# Side-chain changes in a minibinder for translation initiation factor IF-3

The target is bacterial translation initiation factor IF-3.

Target sequence: MPVPPPDTNRARVNEKIKVPSIRLIDETGAQIGVVTVEDARARALAASLDLVEVSAEAKPPVCRIMDYGKYLFEQQKKERQSKSHSHRSETKEVRLRPGTGDGDLDIKAKHAREFLAEGYKVGLQLQFRGREMSHKELGMQMIHKFTKMLDDVAKVEQEPRMEGKRMTALLSPRK

Starting binder sequence: SKYSGLIPENPEEKIGALEKLKEYMGFYIYRIKASKSPEIKKKMSSMMIELAEDMIEEFFLNQ

This is the structural model for those sequences.
Amino acid sequence: MPVPPPDTNRARVNEKIKVPSIRLIDETGAQIGVVTVEDARARALAASLDLVEVSAEAKPPVCRIMDYGKYLFEQQKKERQSKSHSHRSETKEVRLRPGTGDGDLDIKAKHAREFLAEGYKVGLQLQFRGREMSHKELGMQMIHKFTKMLDDVAKVEQEPRMEGKRMTALLSPRK
Amino acid sequence: SKYSGLIPENPEEKIGALEKLKEYMGFYIYRIKASKSPEIKKKMSSMMIELAEDMIEEFFLNQ
Repeated sequence: MPVPPPDTNRARVNEKIKVPSIRLIDETGAQIGVVTVEDARARALAASLDLVEVSAEAKPPVCRIMDYGKYLFEQQKKERQSKSHSHRSETKEVRLRPGTGDGDLDIKAKHAREFLAEGYKVGLQLQFRGREMSHKELGMQMIHKFTKMLDDVAKVEQEPRMEGKRMTALLSPRK
Repeated sequence: SKYSGLIPENPEEKIGALEKLKEYMGFYIYRIKASKSPEIKKKMSSMMIELAEDMIEEFFLNQ
């Protein structure tokens, strides 16, 4: 088998545990004591589970019987939920103008996609200057155009509205 | 779209999830091939299917 790359959450499992003796903790959490690795593997197999090295630096190494694929899935799920939750209340601002060009708009949309993928909300801020105030419909059209570019990843939490000389909207991630 | 909840919207996230599905199923497949017991093979196969269903729900089917 090829040597796996270094990974902080990767443990030796089953046949990869090469030491002759280990301290075994069974699937219920009971400490069985020091056993041969062959006996530990047989116990894990009889329970339809994996033998997982949880402390390689102990002497002898400590191993536990568990469903390792399930364990890794639960860890990844916790990491996804924690990352998304930690940004849930945070909003990133994206500034627009009524006359924002298509090239600049694409760049800003790319950044907004990145923010939304990380769990941030995106607050759109469209600033009017001088005679632009006479053409609020152009600002509305720009925000709708930008929002449509992100329709696959975002939903509109607050519809566009005027706040002084700015038109603002709020996008939140889909999911 | 009425089907948007069934497929992750981010293609990169979808590819990563499929790679993890393959990796985690590999632990079961290896053990199933190593076992001589039909009862253990059946139990491990059931556990593998259950995990695959959970992963599909988590990464491909949103509530």

All structures and shifts in binding described here are computed rather than measured, and reflect how a predictive model judges each mutant's interface.

## Glutamate 13 to glutamine, tyrosine 28 to threonine, methionine 44 to glutamine

What comes of changing glutamate 13 to glutamine and tyrosine 28 to threonine in the binder's first helix, with methionine 44 to glutamine in its second?

Result: The combination is predicted to be neutral, so the starting design remains the running best. Gln13 gives up a salt bridge to target Arg80, and Thr28 only grazes target Asp67, with which the tyrosine formed a hydrogen bond. Gln44 keeps the contact with target Ser48. The binder shifts and its Arg31 gains a hydrogen bond to the Ser48 backbone, which may offset the losses.

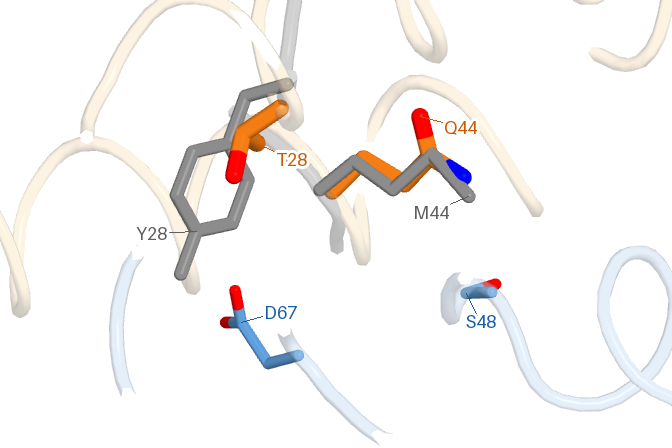
Methionine 44 to glutamine and tyrosine 28 to threonine, with old side chains in gray, new ones in orange, and target Ser48 and Asp67 in blue. Here and below, any dashes link polar atoms that lie close in one sampled model; the text follows the consensus of the predictions, so the two can differ.

## Leucine 51 to threonine

How does the binder respond to changing leucine 51 to threonine in its second helix?

Result: Predicted binding is weaker, and leucine stays. Leu51 rests against target Gly69, Lys70 and Phe73, whereas the mutant cannot be placed reliably on the target. A shorter, more polar side chain probably covers this patch less well.

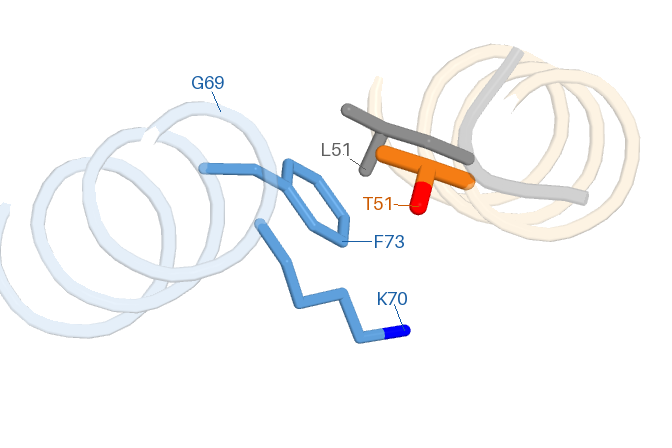
Leucine 51 to threonine, with target Gly69, Lys70 and Phe73.

## Tyrosine 30 to leucine

What does changing tyrosine 30 to leucine do in the first helix?

Result: The modelled interaction is about as strong as before, and the change is not kept. Tyr30 lies against target Glu15, while leucine finds no lasting partner. The binder also moves, breaking the salt bridge from its Glu13 to target Arg80, so neither contact appears essential.

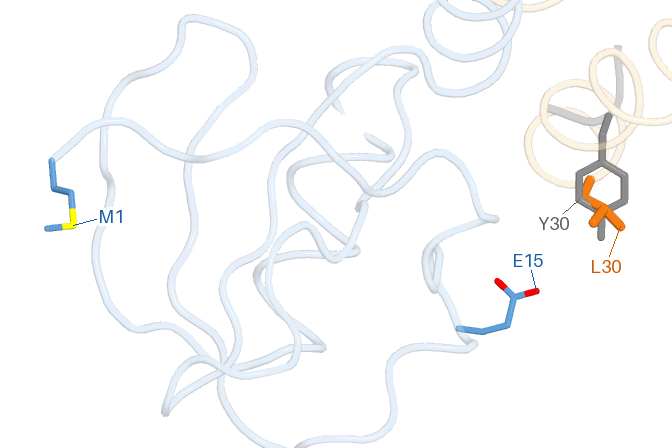
Tyrosine 30 to leucine, with target Met1 and Glu15.

## Glutamate 9 to lysine, glutamate 23 to histidine, aspartate 54 to leucine

What if a mutant combines glutamate 9 to lysine in a loop, glutamate 23 to histidine in the first helix and aspartate 54 to leucine in the second?

Result: This mutant is predicted to bind worse and is set aside. Neither glutamate has a regular partner, but Asp54 forms a salt bridge with target Lys70 and touches target Phe73. Losing those contacts could matter, as could removing negative charge near a basic target helix. The mutant's placement is uncertain, however, and no single change can be blamed.

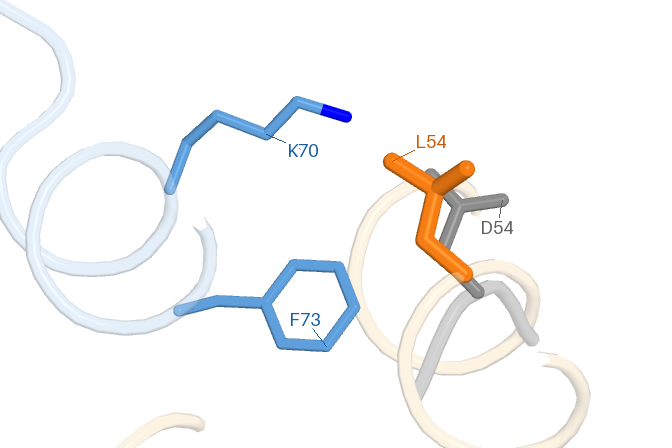
Aspartate 54 to leucine, overlaid on the earlier design's pose, with target Lys70 and Phe73.

## Glutamate 23 to glutamine

Does changing only glutamate 23 to glutamine, in the first helix, make a difference?

Result: Predicted binding is essentially unchanged, and glutamate stays. Glu23 has no persistent contact, and its uncharged counterpart merely brushes target Leu72. The binder shifts, and its Glu13 again parts from target Arg80 at no apparent cost.

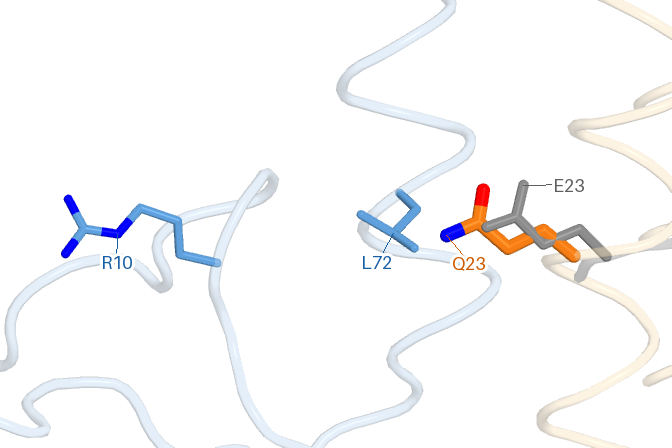
Glutamate 23 to glutamine, with target Arg10 and Leu72.

## Glutamate 9 to leucine

What follows from changing glutamate 9 to leucine in the loop before the first helix?

Result: The modelled interaction gets stronger, and this mutant becomes the running best. Where glutamate had no stable partner, Leu9 lies against target Arg80. The binder repositions, and Arg80 trades its salt bridge with binder Glu13 for a hydrogen bond to the backbone of binder Ile7. Arginine has a hydrocarbon stem beneath its charged tip, so it plausibly suits a loop offering both a nonpolar side chain and a backbone oxygen.

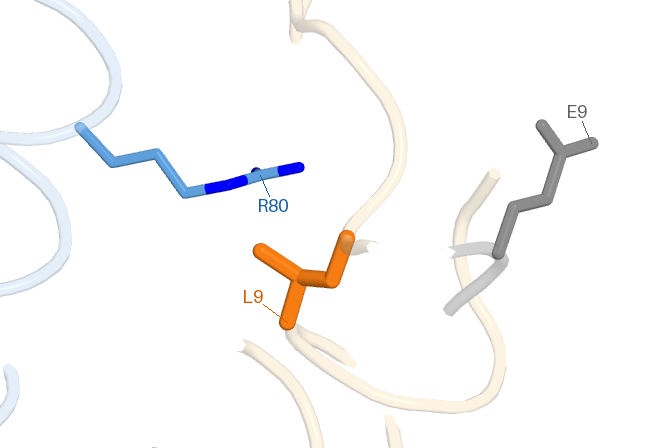
Glutamate 9 to leucine, with target Arg80.

## Phenylalanine 27 to histidine

How does changing phenylalanine 27 to histidine in the first helix turn out?

Result: The change is predicted to be deleterious and is dropped. Phe27 contacts target Val13, Tyr68 and Leu72, of which histidine retains only Tyr68. A polar ring is probably a poor match for this hydrophobic patch, and a new hydrogen bond from binder Arg31 to the backbone of target Ser48 does not compensate.

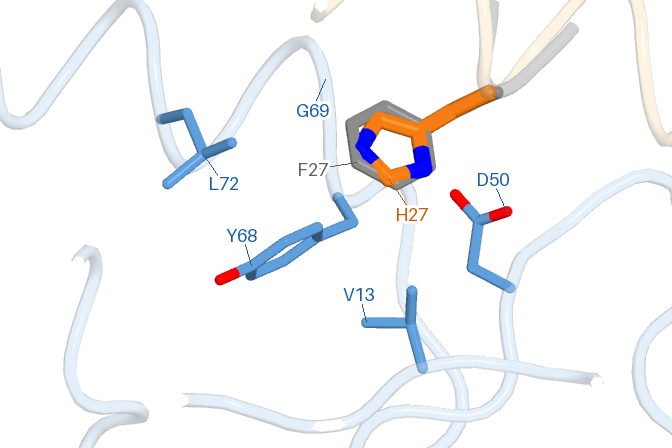
Phenylalanine 27 to histidine, with target Val13, Tyr68 and Leu72.

## Tyrosine 30 to threonine

What is the effect of changing tyrosine 30 to threonine in the first helix?

Result: It is predicted to be neutral, and the running best stands. Tyr30 now reaches target Asn14 and Glu15, while the small threonine only skims Glu15. Elsewhere, binder Ile40 picks up target Leu45. As with leucine at position 30, the ring seems dispensable.

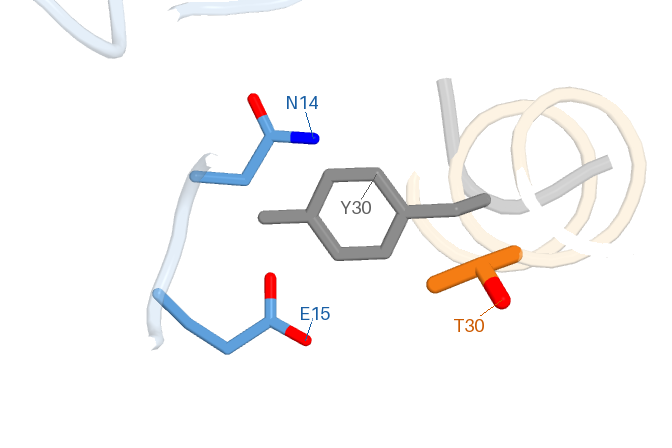
Tyrosine 30 to threonine, with target Asn14 and Glu15.

## Alanine 34 to methionine

What about changing alanine 34 to methionine at the end of the first helix?

Result: The mutant is predicted to bind about equally well, so alanine stays. Both side chains meet target Leu45, and the longer one finds no additional partner, which may be why its bulk adds nothing.

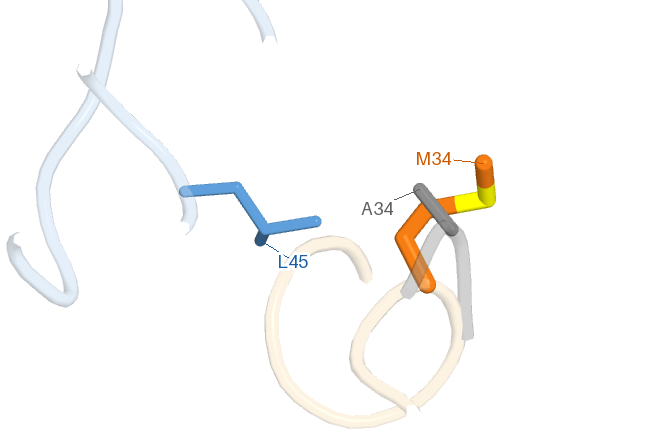
Alanine 34 to methionine, with target Leu45.

## Glutamate 58 to lysine

How does a charge reversal in the second helix, glutamate 58 to lysine, fare?

Result: The modelled interaction gets weaker, and the change is discarded. Glu58 sits against target Phe73 and Lys77, which lysine hardly reaches. The binder shifts, its Phe59 gaining target Lys77 and its Leu51 losing target Gly69. Repulsion from the target's positively charged Lys77 and nearby Arg80 is a likely cause.

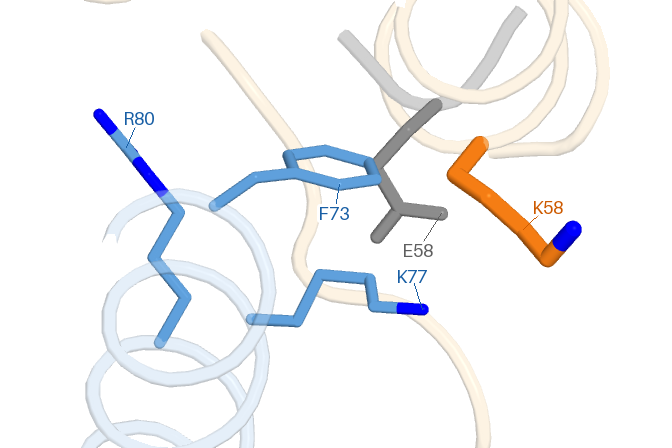
Glutamate 58 to lysine, with target Phe73, Lys77 and Arg80.

## Phenylalanine 27 to leucine

Back in the first helix, what does changing phenylalanine 27 to leucine do?

Result: The change is predicted to be beneficial and joins Leu9 in the running best. The ring's packing against target Val13, Tyr68 and Leu72 gives way to light contact with Tyr68, Gly69 and Leu72. Binder Met47 gains target Asp67, while binder Tyr30 loses target Asn14. These contacts do not readily explain the gain. Since histidine also sheds contacts yet fares worse, leucine may help by being both compact and nonpolar.

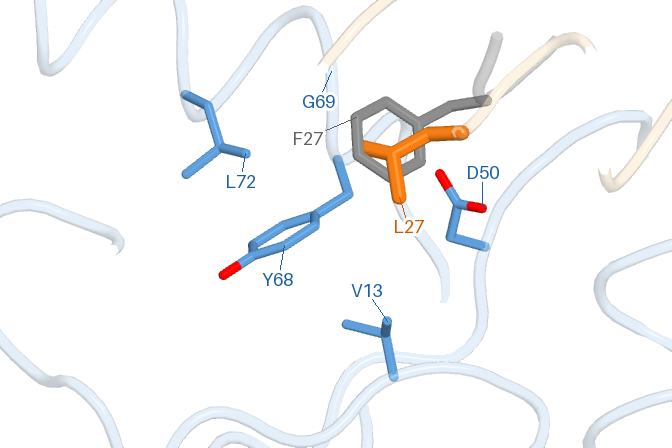
Phenylalanine 27 to leucine, with target Val13, Tyr68, Gly69 and Leu72.

## Leucine 6 to tryptophan, glutamate 23 to leucine, methionine 44 to aspartate

What happens with leucine 6 to tryptophan in the opening loop, glutamate 23 to leucine in the first helix and methionine 44 to aspartate in the second?

Result: Predicted binding is much weaker, and none of the changes is kept. Leu6 rests on target Arg80 and Gln81, but tryptophan settles on no partner. Leu23 gains only a glancing contact with target Leu72, and Asp44 largely loses target Ser48. As the binder shifts, its Gly5 loses a backbone hydrogen bond to target Ser84 and its Met47 leaves target Asp67, although its Tyr30 and Ala34 regain target Asn14 and Leu45. Bulk in the loop or charge at position 44 could be responsible, but the changes cannot be separated.

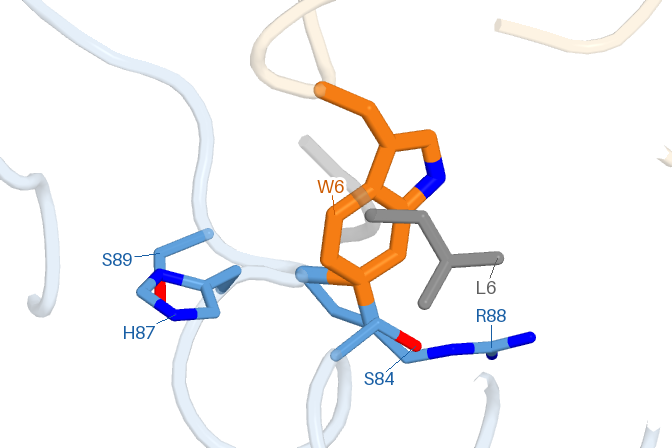
Leucine 6 to tryptophan, with target Ser84, His87, Arg88 and Ser89.

## Lysine 20 to phenylalanine, leucine 51 to arginine, aspartate 54 to glutamate

How does lysine 20 to phenylalanine in the first helix combine with leucine 51 to arginine and aspartate 54 to glutamate in the second?

Result: The mutant is predicted to bind far worse, leaving the running best in place. Beforehand, binder Lys20 touches target Gln76, Leu51 covers target Gly69, Lys70 and Phe73, and Asp54 pairs with Lys70. Afterwards, no dependable arrangement emerges. Arginine beside target Lys70 is a reasonable suspect, given that threonine at position 51 is also unfavorable, but its effect is not isolated.

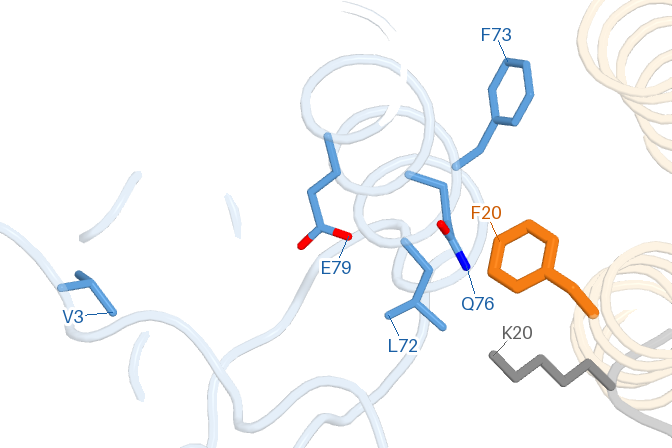
Lysine 20 to phenylalanine, with target Leu72, Phe73 and Gln76.

## Glutamate 58 to tyrosine

What does changing glutamate 58 to tyrosine bring about in the second helix?

Result: Predicted binding stays about level, and glutamate is retained. Tyrosine keeps the contacts with target Phe73 and Lys77 and lies against target Arg80, with which Glu58 now forms a salt bridge. Binder Tyr28 gains target Gly69, but binder Arg31 leaves target Leu49 and binder Asp54 loses its salt bridge to target Lys70. Added packing may roughly balance the lost charge pairs.

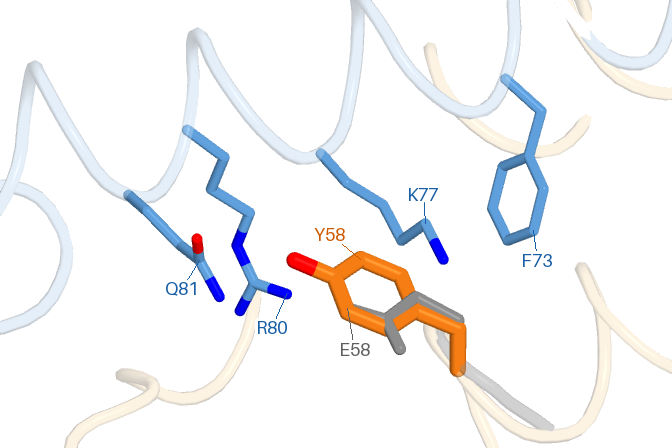
Glutamate 58 to tyrosine, with target Phe73, Lys77, Arg80 and Gln81.

## Methionine 44 to valine

Where does changing methionine 44 to valine, in the second helix, leave the design?

Result: The modelled interaction gets much stronger, and Val44 joins Leu9 and Leu27 in the running best. Both side chains touch target Ser48, so the local contact does not explain the gain. The differences lie in the first helix: binder Tyr28 meets target Gly69 and forms a hydrogen bond to the backbone of target Lys70, and binder Tyr30 recovers target Asn14. A compact, nonpolar valine may let that neighboring helix settle more favorably.

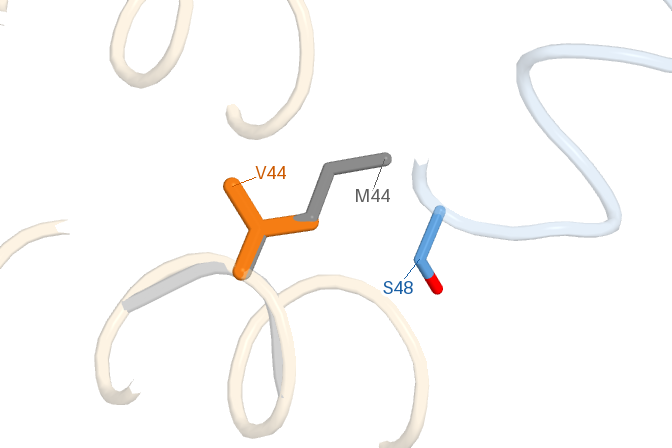
Methionine 44 to valine, with target Ser48.

## Glutamate 58 to tyrosine alongside Val44

With Val44 in the binder, how does glutamate 58 to tyrosine behave?

Result: It is again predicted to be neutral, and the running best is unchanged. Tyrosine retains target Phe73 and Lys77 and replaces the salt bridge to target Arg80 with packing. Binder Asp54 once more loses its salt bridge to target Lys70, suggesting that this pairing is not required.

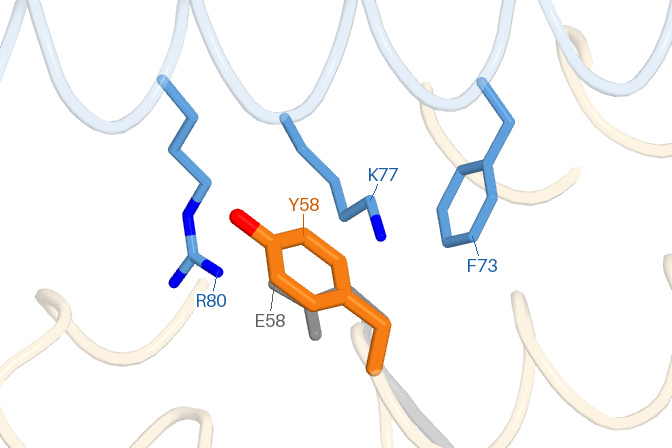
Glutamate 58 to tyrosine, with target Phe73, Lys77 and Arg80.

## Lysine 20 to phenylalanine, tyrosine 24 to valine, glutamate 58 to tyrosine

What if lysine 20 to phenylalanine and tyrosine 24 to valine, both in the first helix, accompany glutamate 58 to tyrosine?

Result: The mutant is predicted to bind better, and all three changes are kept. Phe20 retains lysine's contact with target Gln76 and adds target Leu72 and Phe73. Tyr24 previously covered that pair and formed a hydrogen bond to Gln76, whereas Val24 rests on target Gly69. Tyr58 again lies along target Phe73, Lys77 and Arg80. The binder loses the bonds from its Tyr28 and Asp54 to target Lys70, and its Met47 leaves target Asp67. Because Tyr58 alone is neutral, the gain plausibly involves Phe20 filling room freed by Val24 one helical turn away, though neither is tested alone.

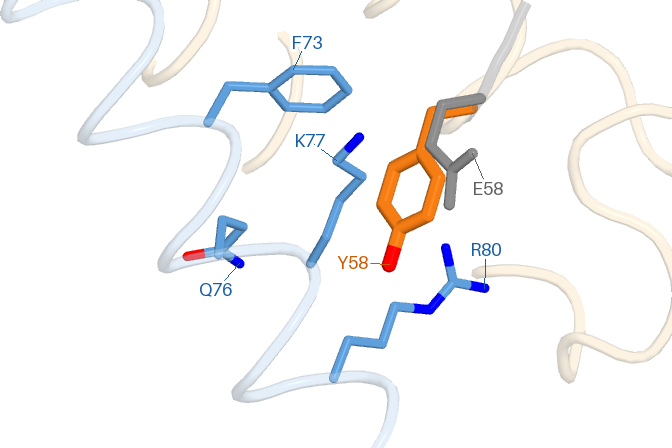
Glutamate 58 to tyrosine, with target Phe73, Gln76, Lys77 and Arg80.

## What does this target want from a binder?

The overall best design carries Leu9, Phe20, Val24, Leu27, Val44 and Tyr58. It is predicted to bind far better than the start, with a confidently modelled interface.

Final binder sequence: SKYSGLIPLNPEEKIGALEFLKEVMGLYIYRIKASKSPEIKKKVSSMMIELAEDMIEYFFLNQ

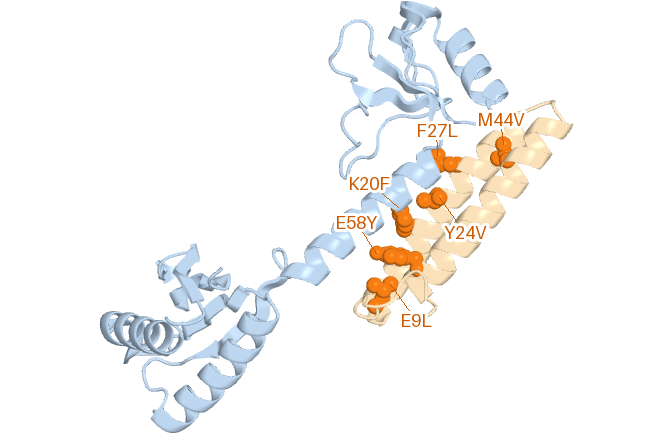
The whole final complex, with the target in pale blue, the binder in pale orange and side chains that differ from the start as orange spheres.

The predictions favor nonpolar cover for the target helix bearing Tyr68, Gly69, Leu72 and Phe73, supplied by binder Phe20, Val24, Leu27, Leu51, Met55 and Phe59. Compact side chains can outdo larger ones, with leucine preferred at binder position 27 and valine strongly preferred at 44. Target Arg80 suits leucine at binder position 9, supported by a hydrogen bond from the Ile7 backbone.

Beside this patch, binder Arg31 forms salt bridges with target Asp50 and Asp67, and binder Tyr28 forms a hydrogen bond to Asp67, though neither contribution is isolated. Binder positions 30 and 34 tolerate the alternatives tried, and 58 accepts glutamate or tyrosine.

The predictions argue against polar replacements at binder positions 27 and 51 and positive charge at 58. Tryptophan at 6, aspartate at 44 and replacements for Asp54 also warrant caution, although the evidence against them comes only from combined changes.